Biochemist: The target is an Fe-S oxidoreductase from unclassified Spirochaetota: MKENKTPFRPPCAECGGKCCEYIAIEIGKPSTKTDYDNIRWYLAHKDVHVFVDHNRKWHVEFRTPCENLTADKKCTIYENRPRICSRHGIGEQECEFFASPYLLYISSPGQFEEYLLKKGIDWRFKNQDARRRRQ

The starting nanobody, numbered sequentially like the target, is: QVQLVESGGGLVQPGGSLRLSCVDSRSLDDILNDNWYRQAPGKERELVAALFFTGRTNYADSVKGRFTISRDNAKNTVYLQMRDLKPEDTAVYYCNLVLDLDDENEPWGQGTQVTVSS

Backbone model:
């Protein structure tokens, strides 16, 4: 009988709903000019960002607050949350309150282009981009 | 060879301040992240502060408002300014740099001890 282990519970009342402010969808590590261009396209949209987590997985982040998150950052359905929410943060290393999920965070096309330059990546398409600059 | 050297630790009373420094002997133009970690005896190393190449900063909630990470590129130095120190901040502090997302083998320095006690 293992009754002496107290499950870790994230302090959601103190947290301010960090994980309720966005959803994230894992994407493949970008490796082609099309991949880089798609990321530039995602980042051109309001509240759409890209991050790399500490396992080096790439994500598109949509900063869209949960409709059940109140203005004072409390969950109106806390006791009846979807299972993804109620199981989130079991173990303190998995909760945004205790540790940032971001190894890298990019919020604009310009920031991503700077990342590509730091990596020495030639991301531009030669013919079509050059023709369009001639206005 | 990469060599990170932390300094600026010491013994300080609660409420005191320290400024930690981390010097890297390499060129720093390709840094993606500057990080400060700490490890108390018997605990796992935890991320305390991060400065991304974009200028964005992130802090552990336990130090937010009290600690500030910064970089001086002219001196190849990253800093951690610690204010309002508490006994629970007692740990060895390490800097770590992320240069390449595909390379997980960035070396650690020996760290600098911070002790907060009266």
């Amino acid at each position: 009988m293992k009754e002496n282990k107290t499950p870790f519970r994230p302090p959601c009342a103190e947290c301010g709903g960090k994980c309720c402010e966005y959803i994230a969808i894992e994407i493949g590590k970008p490796s082609t000019k099309t991949d880089y261009d798609n990321i530039r396209w995602y980042l051109a949209h309001k509240d759409v960002h890209v991050f790399v987590d500490h396992n080096r997985k790439w994500h598109v982040e949509f900063r869209t607050p949960c409709e059940n998150l109140t203005a004072d950052k409390k969950c109106t359905i806390y006791e009846n949350r979807p299972r993804i929410c109620s199981r989130h943060g079991i173990g303190e290393q998995e909760c945004e309150f205790f540790a940032s999920p971001y190894l890298l965070y990019i919020s604009s096309p310009g920031q991503f282009e700077e990342y590509l330059l730091k990596k020495g990546i030639d991301w531009r398409f030669k013919n079509q981009d050059a023709r369009r600059r001639r206005q | 060879q990469v060599q990170l050297v932390e300094s600026g630790g010491g013994l300080v009373q609660p409420g005191g301040s320290l400024r930690l420094s981390c010097v890297d002997s390499r060129s720093l133009d390709d840094i993606l992240n500057d990080n400060w970690y700490r490890q108390a005896p018997g605990k796992e190393r935890e991320l305390v502060a991060a400065l991304f190449f974009t200028g964005r900063t992130n802090y552990a909630d336990s130090v937010k408002g009290r600690f500030t990470i910064s970089r001086d590129n002219a001196k190849n130095t990253v800093y951690l300014q610690m204010r309002d120190l508490k006994p629970e901040d007692t740990a060895v502090y390490y800097c770590n740099l992320v240069l390449d997302l595909d390379d997980e083998n960035e070396p650690w320095g020996q760290g600098t001890q911070v002790t907060v006690s009266s």

Structural biologist: All structures and binding outcomes here are computed predictions, not measurements.

Biochemist: What happens with F52I and L101I in the binder?

Structural biologist: F52 in CDR2 rests against target Y102, L103 and L104. L101 in CDR3 contacts target W58, L103 and Y115, and its backbone hydrogen-bonds to target R56. Computed binding goes down. I52 only grazes target Y105, while I101 keeps the backbone bond but shifts to target V52, W58 and L104. Binder N58 also loses its bond to target S100. Lost aromatic packing may matter, though either change could be responsible.

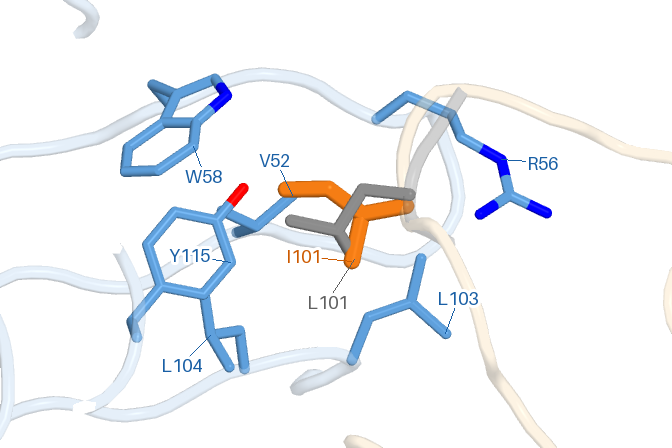
L101I near target V52, R56, W58 and Y115, with the old side chain gray, the new orange and target residues blue. Dashes in these pictures mark polar contacts in a single prediction; the description keeps to bonds found in a majority of the models.

Biochemist: And D103G, in CDR3?

Structural biologist: D103 only brushes target R56. Computed binding holds steady, so the starting design remains the template. Glycine is equally peripheral, and target R56 trades contact with binder E104 for a hydrogen bond with binder N105. The aspartate seems dispensable.

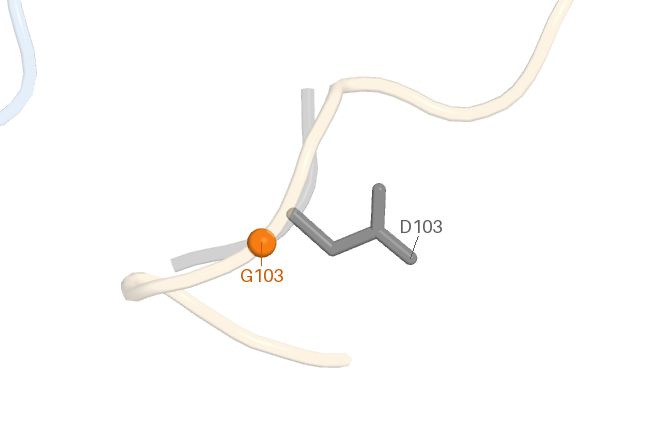
D103G, with no target residue close enough to draw.

Biochemist: How about I31M with N33Y, in CDR1?

Structural biologist: I31 skims target K118, and N33 hydrogen-bonds to the backbone of target L103. The pair is predicted to destabilize the complex greatly. No reliable binding arrangement emerges, so contacts cannot explain why; tyrosine may be too bulky beside that strand.

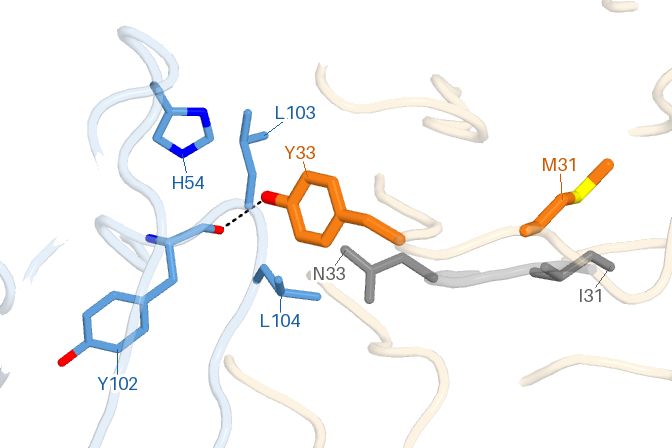
N33Y and I31M, with target H54, Y102, L103 and L104.

Biochemist: What does L101Q do?

Structural biologist: The leucine lies among target W58, L103 and Y115. Computed binding goes down sharply. Glutamine retains the backbone bond and hydrogen-bonds to target Y115, but leaves the other two, and binder E104 slips off target R56. A polar amide probably suits this hydrophobic patch poorly.

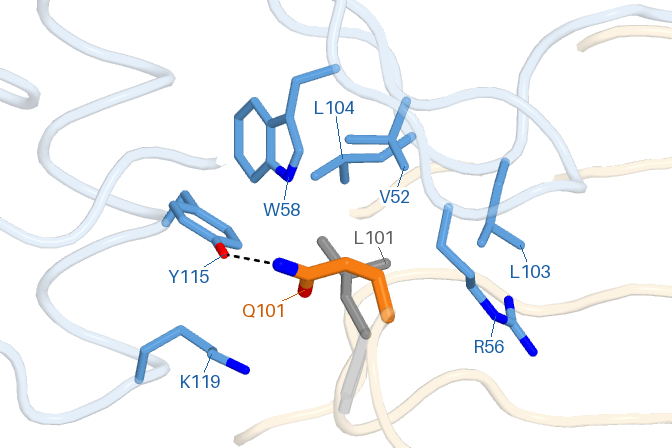
L101Q among target R56, W58, L103 and Y115.

Biochemist: And F52Y?

Structural biologist: The phenylalanine covers target Y102, L103 and L104. Predicted stability is about the same, and the template stays. Tyrosine preserves those contacts and hydrogen-bonds to the backbone of target Y102, perhaps just repaying the cost of taking its hydroxyl out of water.

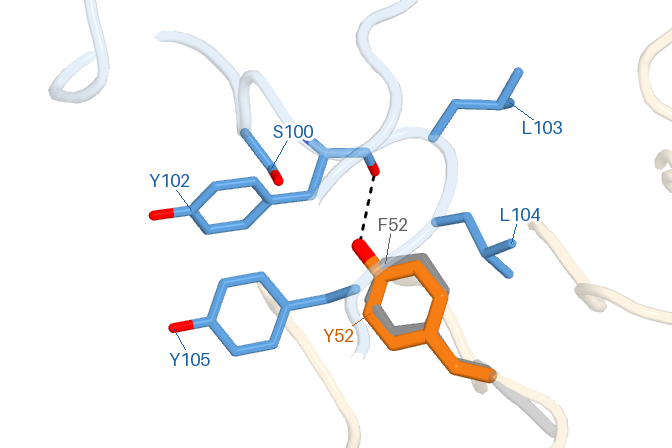
F52Y beside target Y102, L103 and L104.

Biochemist: What about L32M, in CDR1?

Structural biologist: L32 leans on target Y115. This change is predicted to destabilize the complex. Methionine additionally reaches target K118 and K119, but binder L101 loses target W58, suggesting that the longer chain disturbs neighboring packing.

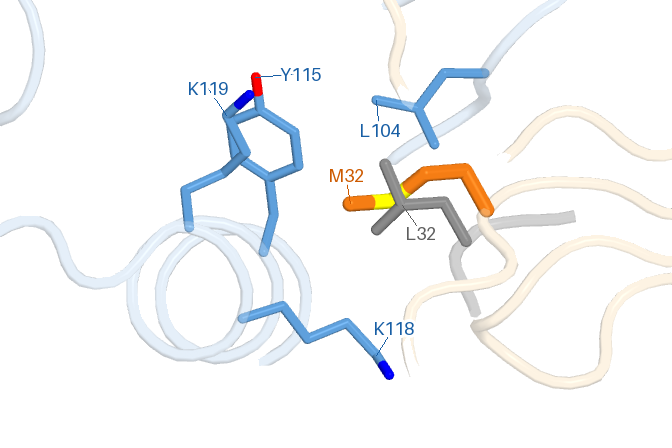
L32M with target L104, Y115, K118 and K119.

Biochemist: Suppose the binder carries D29E and R56D?

Structural biologist: D29 hydrogen-bonds through its backbone to target K118, and binder R56 lies against target Y105. Computed binding hardly moves, and neither change is kept. E29 retains the backbone bond. D56 merely grazes target Q111, but binder F52 picks up target Y105, possibly compensating.

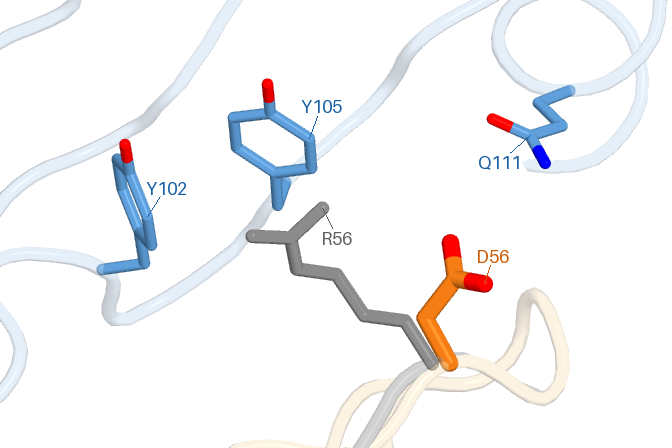
Binder R56D near target Y102, Y105 and Q111.

Biochemist: How does D102Q fare?

Structural biologist: D102 in CDR3 forms a salt bridge with target K29. With glutamine, computed binding goes down. It still touches the lysine but is neutral, so the lost charge pairing is the likely cause.

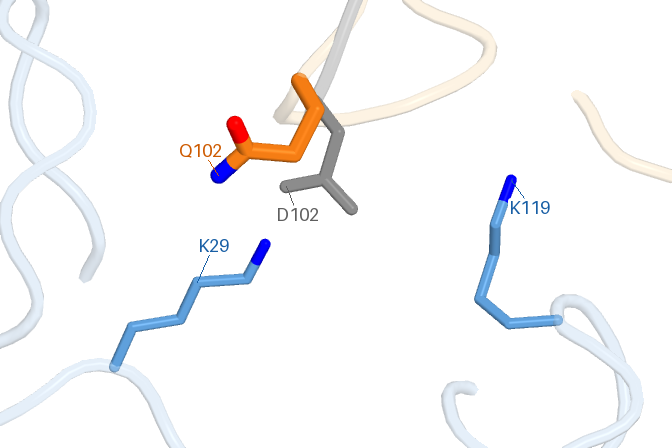
D102Q with target K29 and K119.

Biochemist: And L32M together with D102N?

Structural biologist: The old residues meet target Y115 and K29, respectively. A large destabilization is predicted. Methionine again extends to target K118 and K119, asparagine replaces the salt bridge with a hydrogen bond, and binder V98 gains target L103. Since L32M alone costs less, losing the charge probably adds to the damage.

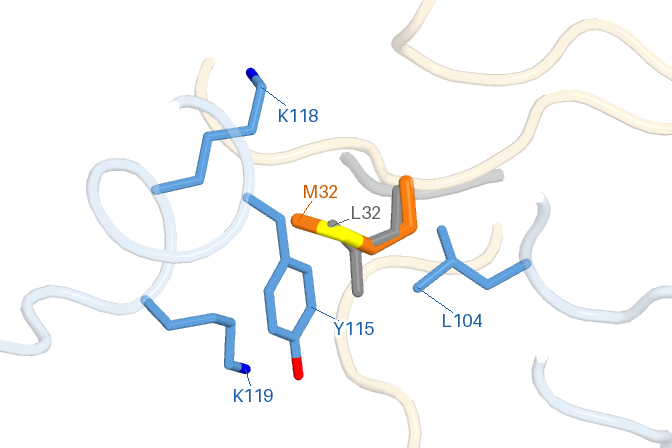
L32M in this variant, beside target Y115, K118 and K119.

Biochemist: What of N58D with E106D?

Structural biologist: N58 in CDR2 hydrogen-bonds to target S100, while E106 in CDR3 has no consistent partner. Computed binding goes up, and this variant becomes the template. D58 keeps the bond and nestles against that serine, and D106 forms a salt bridge with target R56. The backbone of binder D100 also bonds to that arginine, and binder R56 meets target Y102. The new charge pair plausibly helps, but neither change is seen alone.

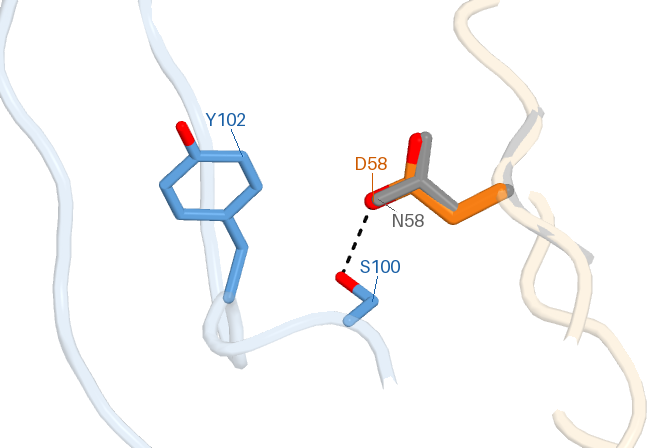
N58D beside target S100 and Y102.

Biochemist: What follows from N33F and L101V?

Structural biologist: N33 bonds to the backbone of target L103; binder L101 now contacts target V52, W58, L103 and Y115. This variant is predicted to destabilize the complex severely. F33 touches target L103 without the hydrogen bond. Valine exchanges target Y115 for target L104, which binder F52 loses. Both the missing bond and the shorter side chain could contribute.

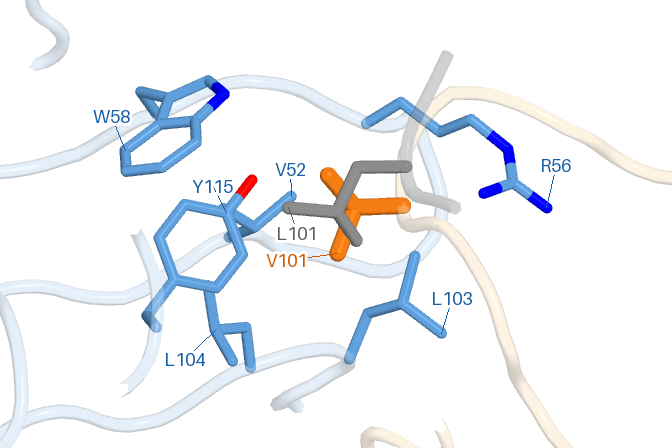
L101V among target V52, W58, L103, L104 and Y115.

Biochemist: And T54S plus D100S?

Structural biologist: T54 in CDR2 touches target Q111. D100 has its backbone bond to target R56 and a salt bridge with target K119. Here computed binding goes down. The serines preserve everything except the salt bridge, making its loss the likelier cause, although T54S is not isolated. New contacts from binder L101 and D103 apparently fail to compensate.

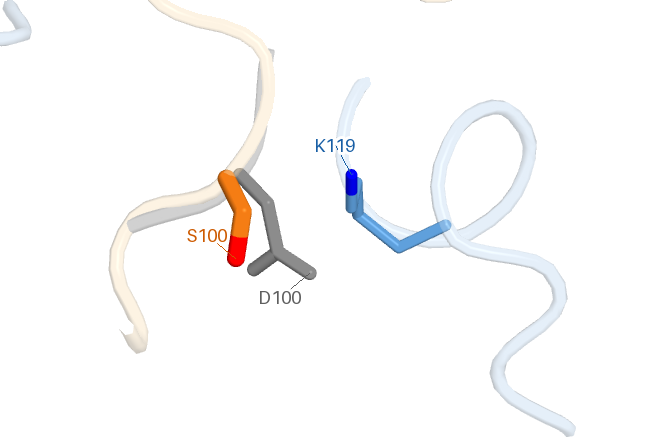
D100S with target K119.

Biochemist: What does D103S bring?

Structural biologist: D103 makes only glancing contact with target R56. Computed binding is essentially unchanged, so the template stands. S103 gains a backbone hydrogen bond to that arginine, but as with glycine, the side chain seems to matter little.

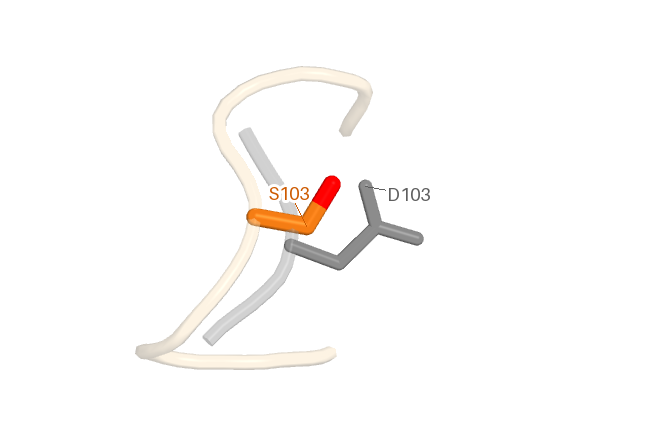
D103S, with no target residue near enough to show.

Biochemist: How about N33T?

Structural biologist: The asparagine bonds to the backbone of target L103. Threonine is predicted to stabilize the complex and joins the template. The bond survives, and binder F53 gains contact with target I106. A compact, branched side chain may hold the bond while letting its neighbors settle closer.

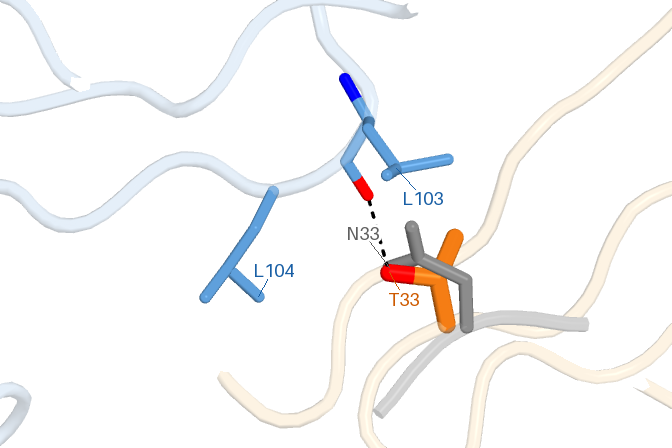
N33T beside target L103 and L104.

Biochemist: And L32G with T33N?

Structural biologist: L32 sits against target Y115, and T33 bonds to the backbone of target L103. Computed binding goes down steeply. Glycine scarcely reaches target L103, while N33 touches it but bonds to the backbone of target Y102. Binder I31 moves onto target Y115, K118 and K119, binder D29 loses its backbone bond, and binder F53 loses target I106 and Q111. Removing leucine probably rearranges CDR1, compounding the loss of threonine.

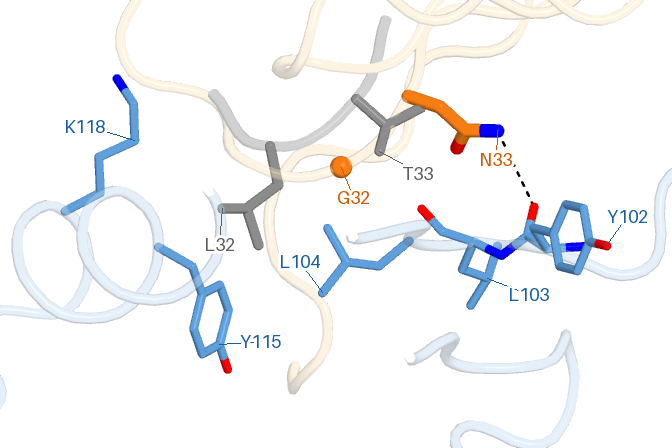
T33N and L32G with target Y102, L103, Y115 and K118.

Biochemist: Which design is best overall?

Structural biologist: The template carrying N33T, N58D and E106D, whose computed binding is far above the starting design's: QVQLVESGGGLVQPGGSLRLSCVDSRSLDDILTDNWYRQAPGKERELVAALFFTGRTDYADSVKGRFTISRDNAKNTVYLQMRDLKPEDTAVYYCNLVLDLDDENDPWGQGTQVTVSS

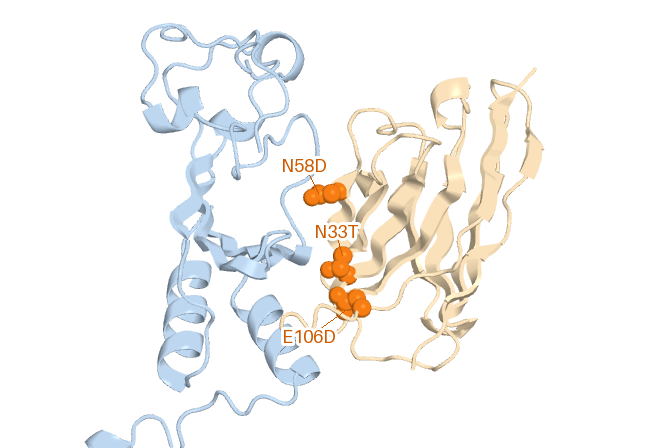
The final complex, with the target pale blue, the binder pale orange and side chains differing from the start as orange spheres.

Biochemist: So what does this target want from a binder?

Structural biologist: The predictions favor a hydrophobic center: an aromatic ring at binder position 52 along target residues 102 to 105, binder F53 between that strand and the helix bearing target Y115, and binder leucines 32 and 101 against that tyrosine. Binder position 33 does best with a small hydrogen-bonding residue, threonine.

Around this center they favor aspartates at binder positions 100, 102 and 106, facing target K119, K29 and R56, with binder D58 bonding to target S100. Framework D61 also pairs with target K18, though it, like F53, is never varied. Binder position 103 looks tolerant. The predictions argue against neutralizing the salt bridges, replacing either leucine or putting aromatics at position 33, although several of those warnings rest on paired changes.